Side-chain substitutions in a nanobody against a CBS domain-containing protein

The surface that this nanobody covers on its target, a CBS domain-containing protein, consists of one face of a helix together with the neighbouring strands and loops. All structures and outcomes described here are computed, so they express the predicted quality of an interface and rest on no experiment.

Target sequence: MFTIEAIMSTELVTVAPSASLAEARSLLHKHRIHHLPVVNAGNDLVGLITLTDLLAATDSKLRDSDSRIHATDICITEVMVTDVITVDARASLRQAALFIEKHKIGCLPVISNGKLEGIITDTDFVAVAINLLEMLEETEQDDEDLDDDGDDVEYQESA

Starting nanobody sequence: EVQLVESGGGLVQAGGSLRLSCAASGSISGINFMGWYRQAPGKQRVVVASIDSGGIPYYSNSVKGRFTISRDNAKNTVYLQMNSLKPEDTAVYYCWLLDLLLREYWGQGTQVTVSS

The predicted pose of the binder on its target:
Amino acid sequence: MFTIEAIMSTELVTVAPSASLAEARSLLHKHRIHHLPVVNAGNDLVGLITLTDLLAATDSKLRDSDSRIHATDICITEVMVTDVITVDARASLRQAALFIEKHKIGCLPVISNGKLEGIITDTDFVAVAINLLEMLEETEQDDEDLDDDGDDVEYQESA
Amino acid sequence: EVQLVESGGGLVQAGGSLRLSCAASGSISGINFMGWYRQAPGKQRVVVASIDSGGIPYYSNSVKGRFTISRDNAKNTVYLQMNSLKPEDTAVYYCWLLDLLLREYWGQGTQVTVSS
């Protein structure tokens, strides 16, 4: 069964609210990720940094700022998104997918017992889609063999 | 057809509470989500909270801990308990329903005004 827990990313790289823009950029680059949850000491989600938003903020603040302002001087709370929609880990994968699609969001943090447990992104569904397409292609190959006789074989896929 | 009727909005002082309700009526083909959006003056309509058919809530982080969404399946009614209200919560709050055929329905909106 495809559950949120089965496909969500649980090896999370996070950052504290006190971190600088430079620290956040370093983490995104080092770990080759596009979404960086901002969590406090209690593992409460307080925001989200995306690579796109960070790059846009870097260009704006450094280009238009006093020459004494550096990425090490910019707190990530100045650039993070705080209106992040989250979902409980018990949610069904289908419901989460519908929510992601209807709201055009790229990342849905997963909360369990009030704490950040993982994230699910639109790209996580690529693996699901590939698997389903492979199953459909195998079914189409099998159907070429004409086995709709049905009544000769009490065919059951039970264990 | 499905109709959504919101109630419970109004004027409240900062720190106060309100409870919104939204009753769905008509020919409902089942419900994927019921929830609440809000639109402040000059702003785009944004998600506040939603609840799916399994009772699982989805919250904007800006209202988490202050707002609680709940649902009465027997009455096809969704509630939003809004505590510790702030002036930035001032908006028109819209009920939203997504049915099993992926059709969206919207309420007429109810005004919530939080004075400082």
């Amino acid at each position: 069964m495809f559950t949120i827990e089965a496909i969500m990313s649980t090896e999370l790289v996070t950052v504290a609210p006190s971190a600088s823009l430079a620290e956040a950029r370093s983490l995104l680059h080092k770990h080759r990720i596009h979404h960086l949850p901002v969590v406090n000491a209690g593992n409460d989600l307080v925001g989200l940094i995306t690579l796109t938003d960070l790059l846009a903020a870097t260009d704006s603040k450094l280009r238009d700022s006093d020459s004494r302002i550096h990425a090490t001087d910019i707190c990530i709370t100045e650039v993070m998104v705080t209106d992040v929609i989250t979902v409980d880990a018990r949610a069904s994968l289908r419901q989460a997918a519908l929510f992601i699609e209807k709201h055009k969001i790229g990342c849905l943090p997963v909360i369990s017992n009030g704490k950040l447990e993982g994230i699910i992104t639109d790209t996580d569904f690529v693996a699901v889609a590939i698997n389903l397409l492979e199953m459909l292609e195998e079914t189409e190959q099998d159907d070429e063999d004409l086995d709709d006789d049905g009544d000769d074989v009490e065919y059951q896929e039970s264990a | 057809e499905v109709q959504l009727v919101e109630s419970g909005g109004g004027l409240v002082q900062a720190g106060g509470s309100l409870r919104l309700s939204c009753a769905a009526s008509g020919s409902i083909s089942g419900i994927n989500f019921m929830g609440w959006y809000r639109q402040a003056p000059g702003k785009q309509r944004v998600v506040v909270a939603s609840i799916d058919s399994g009772g699982i809530p989805y919250y904007s982080n800006s209202v988490k801990g202050r707002f609680t969404i709940s649902r009465d399946n027997a009455k096809n009614t969704v509630y939003l308990q809004m505590n510790s209200l702030k002036p930035e919560d001032t908006a028109v709050y819209y009920c939203w329903l997504l049915d099993l055929l992926l059709r969206e329905y919207w309420g007429q909106g109810t005004q919530v005004t939080v004075s400082s």

Residues are numbered sequentially along each chain, without an antibody numbering scheme. The binder's CDR1 and CDR3 loops meet the target helix between R94 and H103, while CDR2 reaches from that helix to the target strand I85–V87. Framework residues also take part. In each step, a script applies one or more substitutions to the best design so far.

The first step is L98→I/L100→R in CDR3. Binder L98 rests against target K102, whereas L100 has no stable contact. Predicted binding is greatly reduced, and the variant cannot be placed reliably on the target. Either the altered branching or the added positive charge could be responsible.

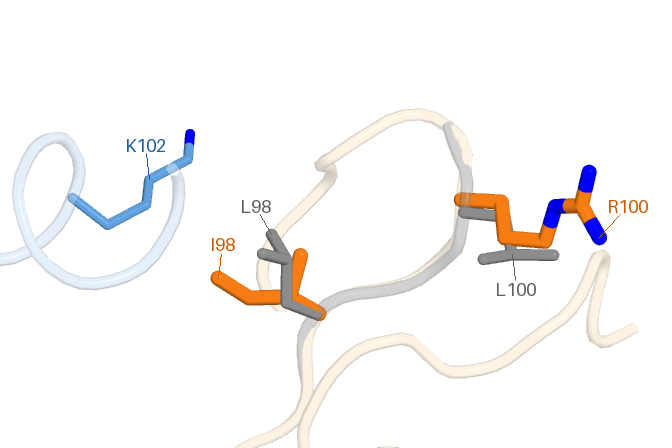
L98→I/L100→R near target K102, overlaid on the earlier pose, with old side chains gray, new ones orange and target residues blue. The close-ups each come from a single predicted structure, whose polar contacts are dashed; the discussion ignores those that don't recur across predictions.

F33→S replaces a CDR1 ring that lies against target Q95 and F99. The variant scores below the starting design. Its position on the target is uncertain, but serine is probably too small and polar to cover F99 as phenylalanine does.

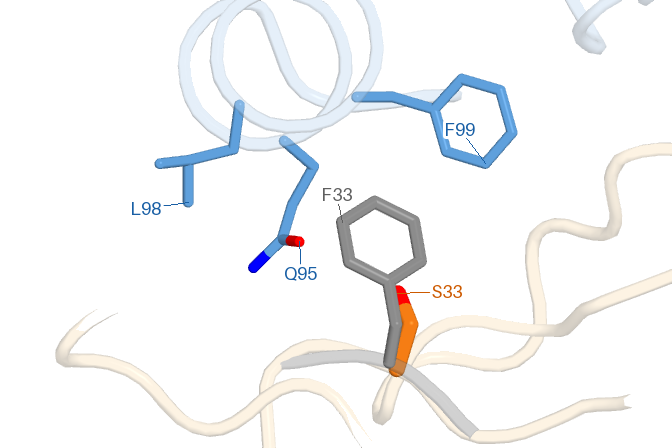
F33→S overlaid on the earlier pose, with target Q95, L98 and F99.

In N32→R/S53→F, the original asparagine hydrogen-bonds to target R94 and Q95 and touches target L98, while the serine only grazes Q95. The pair is expected to reduce affinity sharply, and no dependable binding geometry emerges. Arginine may be repelled by R94, or phenylalanine may crowd Q95.

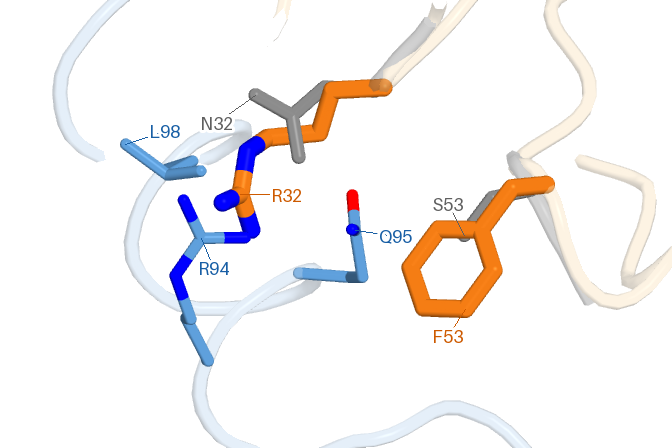
N32→R/S53→F superimposed on the earlier pose beside target R94, Q95 and L98.

D52→L/Y58→Q alters two CDR2 residues: D52 sits against target Q95, and Y58 against the hydrophobic cluster of target I85, V87, F99 and L108. By the score, this variant is far inferior. Its contacts are unresolved. Glutamine seems a poor match for so nonpolar a patch, although losing the aspartate may matter too.

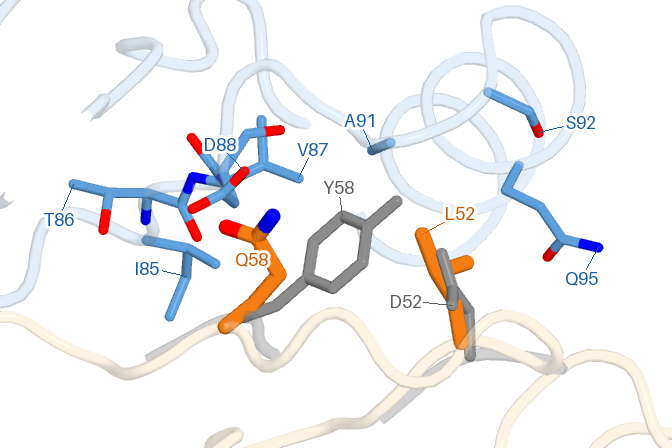
D52→L/Y58→Q overlaid on the earlier pose, near target residues including I85, V87 and Q95.

N32→L changes only the binder residue that hydrogen-bonds to target R94 and Q95. Predicted binding falls steeply, leaving no trustworthy model of the complex. Leucine is close to asparagine in size but cannot form side-chain hydrogen bonds, which suggests that the polar amide is what this site favors.

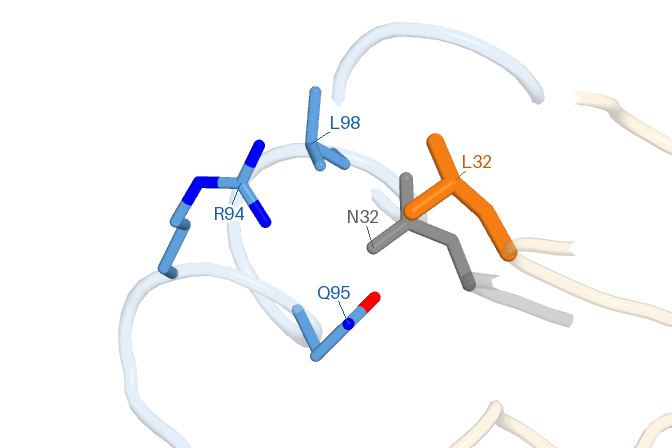
N32→L beside target R94, Q95 and L98.

With D52→F, an aromatic ring replaces the short acidic side chain next to target Q95. This substitution is expected to hurt considerably. No clear arrangement is found, and a plausible reading is that the ring is too bulky or too nonpolar for the space beside the helix.

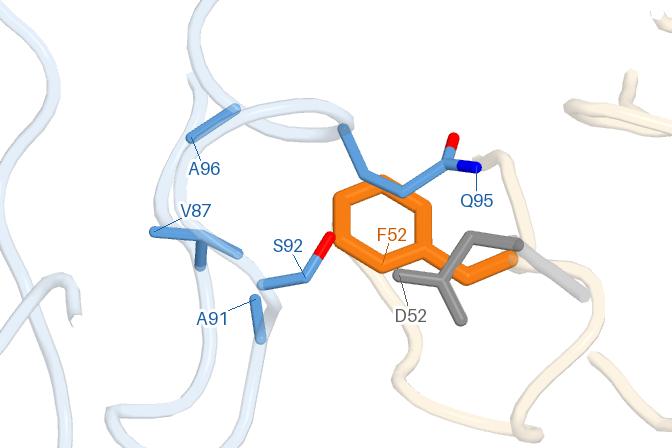
D52→F on the earlier pose, with target V87, A91, S92, Q95 and A96.

N32→W/I56→D exchanges both the partner of target R94 and Q95 and an isoleucine that leans on the target loop at R90 and A91. The variant scores far below the starting design and has no settled orientation. Tryptophan probably cannot reproduce the amide's hydrogen bonds, and aspartate gives up nonpolar surface, but their effects cannot be separated.

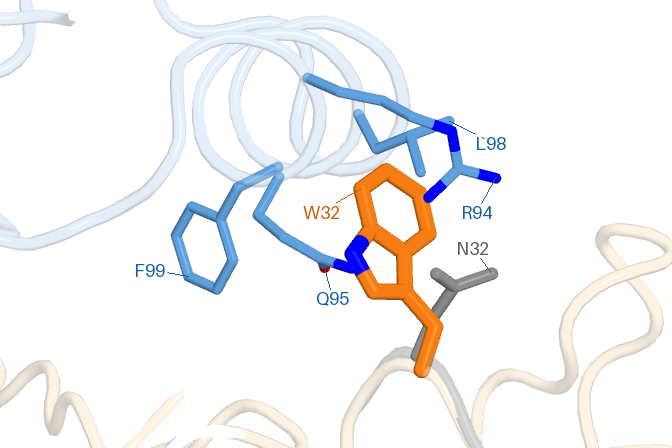
N32→W overlaid on the earlier pose, with target R94, Q95, L98 and F99.

The next step, F33→T/L102→I, involves the binder ring on target Q95 and F99 and the CDR3 leucine that meets target L98. Predicted binding is much reduced, and the new contacts cannot be assigned. Both replacements branch close to the backbone and may reach the helix less well.

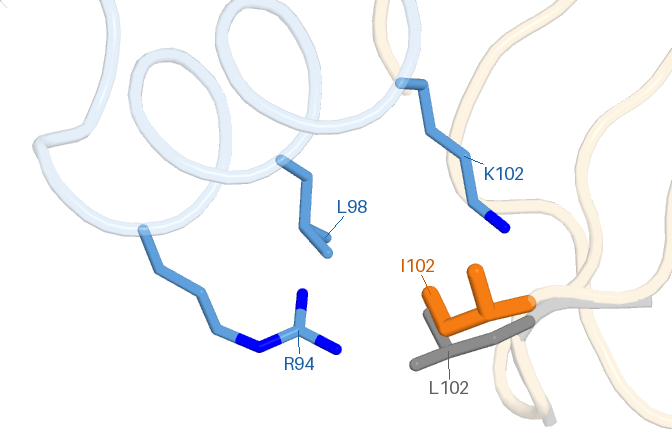
L102→I on the earlier pose, near target R94, L98 and K102.

N32→Y puts tyrosine in place of the amide bonded to target R94 and Q95. A large loss of affinity is expected, and the binder's placement is again doubtful. Tyrosine can hydrogen-bond, but its hydroxyl lies much farther from the backbone. Together with the leucine result, this suggests a need for both polarity and short reach.

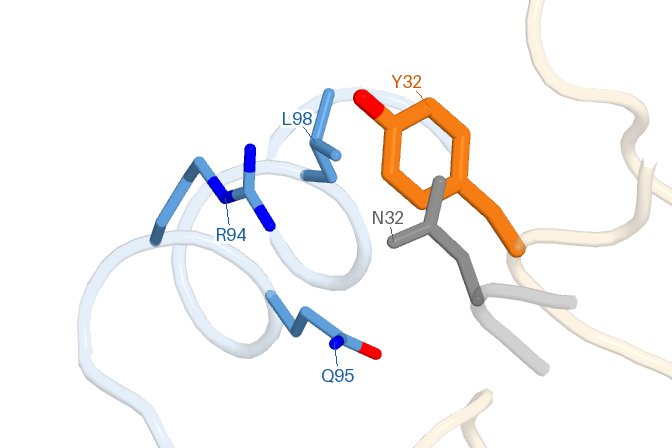
N32→Y with target R94, Q95 and L98.

G54→D/L98→I changes a CDR2 glycine with no persistent target contact and the leucine against target K102. The pair is inferior to the starting design by the score and yields no reliable complex. Both variants containing L98→I have lost ground, which casts suspicion on isoleucine, although neither tests it alone.

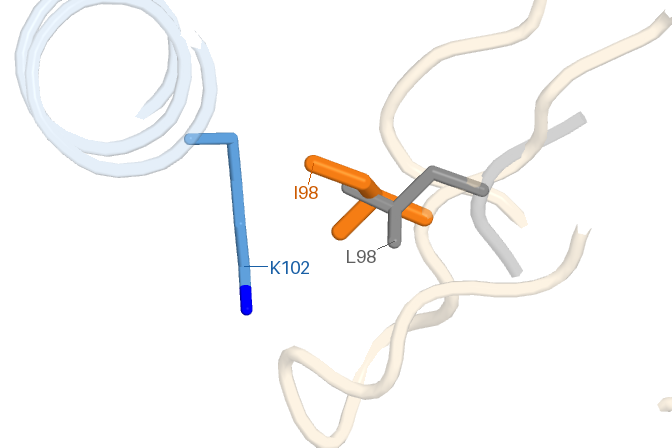
Binder L98→I next to target K102.

I56→V/Y58→L shortens the side chain on target R90 and A91 and the one on target I85, V87, F99 and L108. This is expected to hurt badly. The resulting contacts are uncertain, but since both replacements are nonpolar, hydrophobicity alone appears insufficient without the size and shape to fill these sites.

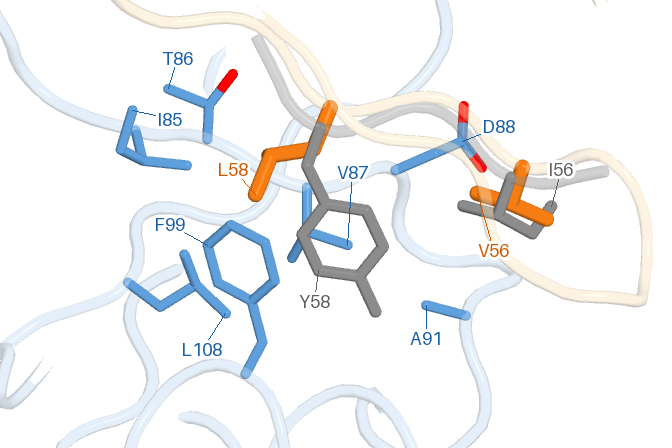
I56→V/Y58→L overlaid on the earlier pose, near target residues including I85, V87, A91, F99 and L108.

F33→N/Y58→I replaces both binder rings that touch target F99. The variant scores far below the starting design, with no well-defined binding mode. Loss of aromatic packing around F99 is a likely cause, though the share of each substitution is unknown.

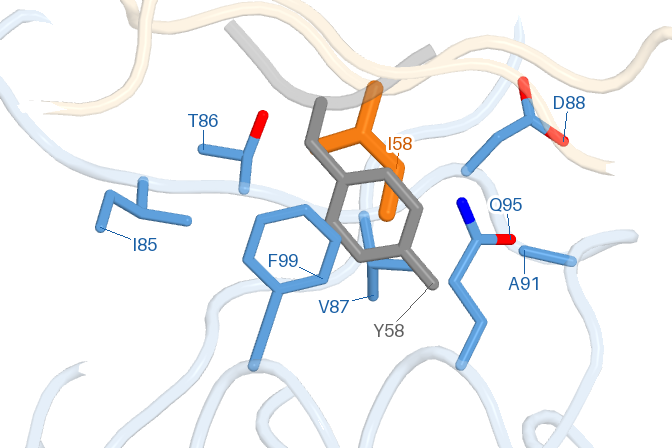
Y58→I among target residues including I85, V87, Q95 and F99.

In I56→S/W96→L, the isoleucine contacts target R90 and A91, and the CDR3 tryptophan lies against target H103. Predicted binding is strongly reduced, and the complex cannot be modelled with confidence. Both new side chains are smaller, so packing may be lost at the loop, the helix or both.

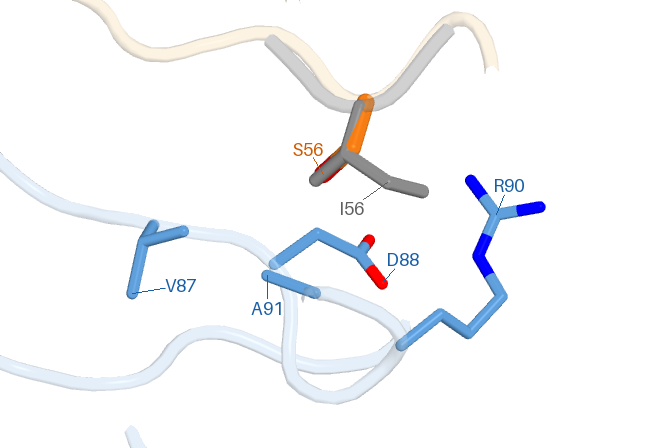
I56→S on the earlier pose, with target V87, D88, R90 and A91.

Y59→K changes a CDR2 residue whose backbone hydrogen-bonds to the backbone of target T86. Predicted binding is greatly improved, and this variant becomes the best design so far. Lysine keeps the same backbone bond, so the contacts do not explain the gain. A main-chain interaction may simply leave the side chain free to vary.

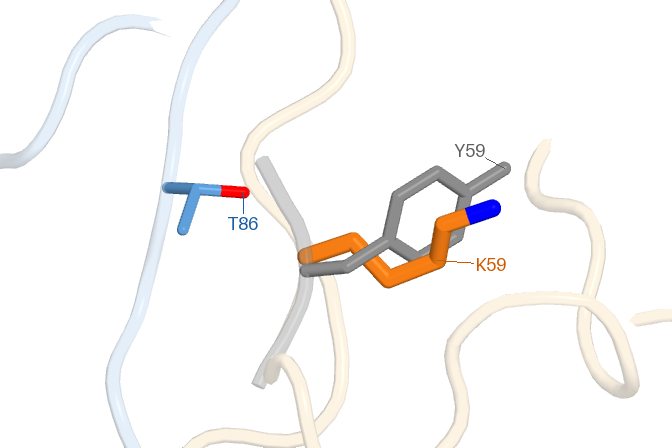
Y59→K beside target T86.

G54→D/E104→D is applied to the design carrying K59. Binder G54 has no lasting target contact, and E104 in CDR3 only brushes target K102. The pair is expected to enhance affinity, and both substitutions are carried forward. D54 makes a marginal contact with target S92, while D104 forms a salt bridge with K102. The shorter acid may position its charge better against the lysine, although a contribution from D54 cannot be excluded.

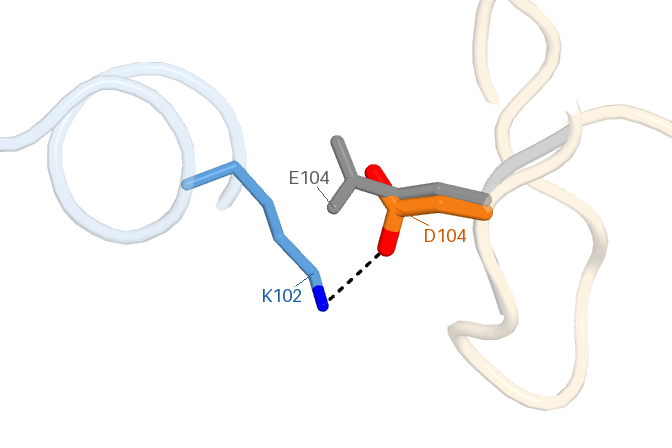
E104→D beside target K102.

F33→N, made alone on this updated design, replaces the ring against target Q95 and F99 with a small amide. It scores far below the best design so far and is discarded. N33 only skims Q95 and no longer reaches F99, supporting the inference from serine that a small polar residue cannot replace the ring's packing.

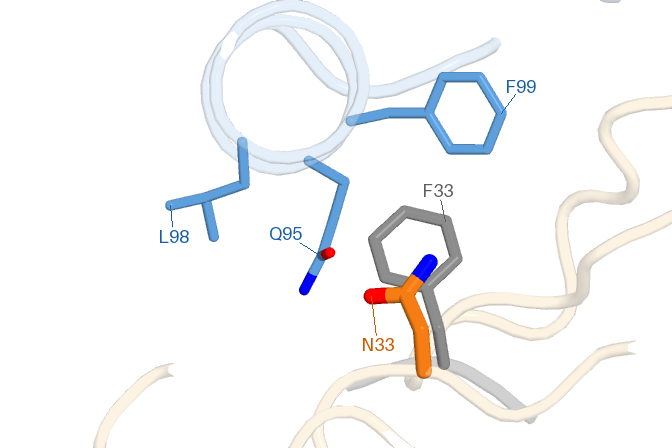
F33→N with target Q95, L98 and F99.

The best design overall carries G54→D/Y59→K/E104→D. It scores far above the starting nanobody, and its interface is predicted with confidence.

Final sequence: EVQLVESGGGLVQAGGSLRLSCAASGSISGINFMGWYRQAPGKQRVVVASIDSDGIPYKSNSVKGRFTISRDNAKNTVYLQMNSLKPEDTAVYYCWLLDLLLRDYWGQGTQVTVSS

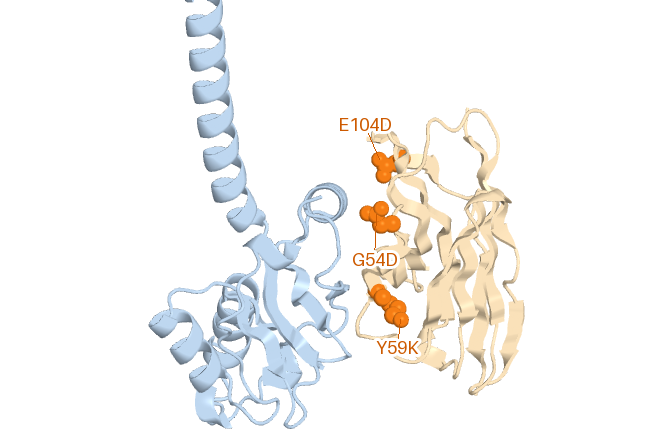
The final complex, with the target pale blue, the binder pale orange and the side chains from G54→D/Y59→K/E104→D as orange spheres.

The predictions favor a binder that matches the changing chemistry along the target helix. At target R94 and Q95, they favor short polar side chains: binder N32 hydrogen-bonds to both, with D52 and S53 also meeting Q95. Around target F99, they favor the aromatic binder residues F33 and Y58, the latter also touching target V87 and L108 and hydrogen-bonding to the backbone of A96. Farther along, binder Y37 and W96 meet target H103, while binder L98 and the acidic D104 engage target K102. Binder I56 supplies nonpolar packing on the target loop at R90 and A91. The preferences at binder positions 53, 56, 58, 96, 98 and 104 are less certain, since they come only from paired substitutions.

Beside the helix, the modelled binder forms backbone bonds from K59 and N61 to target T86 and V84, and its framework S60 and S62 hydrogen-bond to target D83. The framework contacts are untested, but lysine is strongly preferred to tyrosine at binder position 59. The predictions argue against bulky or nonpolar replacements at binder positions 32 and 52, against small polar residues at 33 and, more tentatively, against shrinking the side chains at 56, 58 and 96.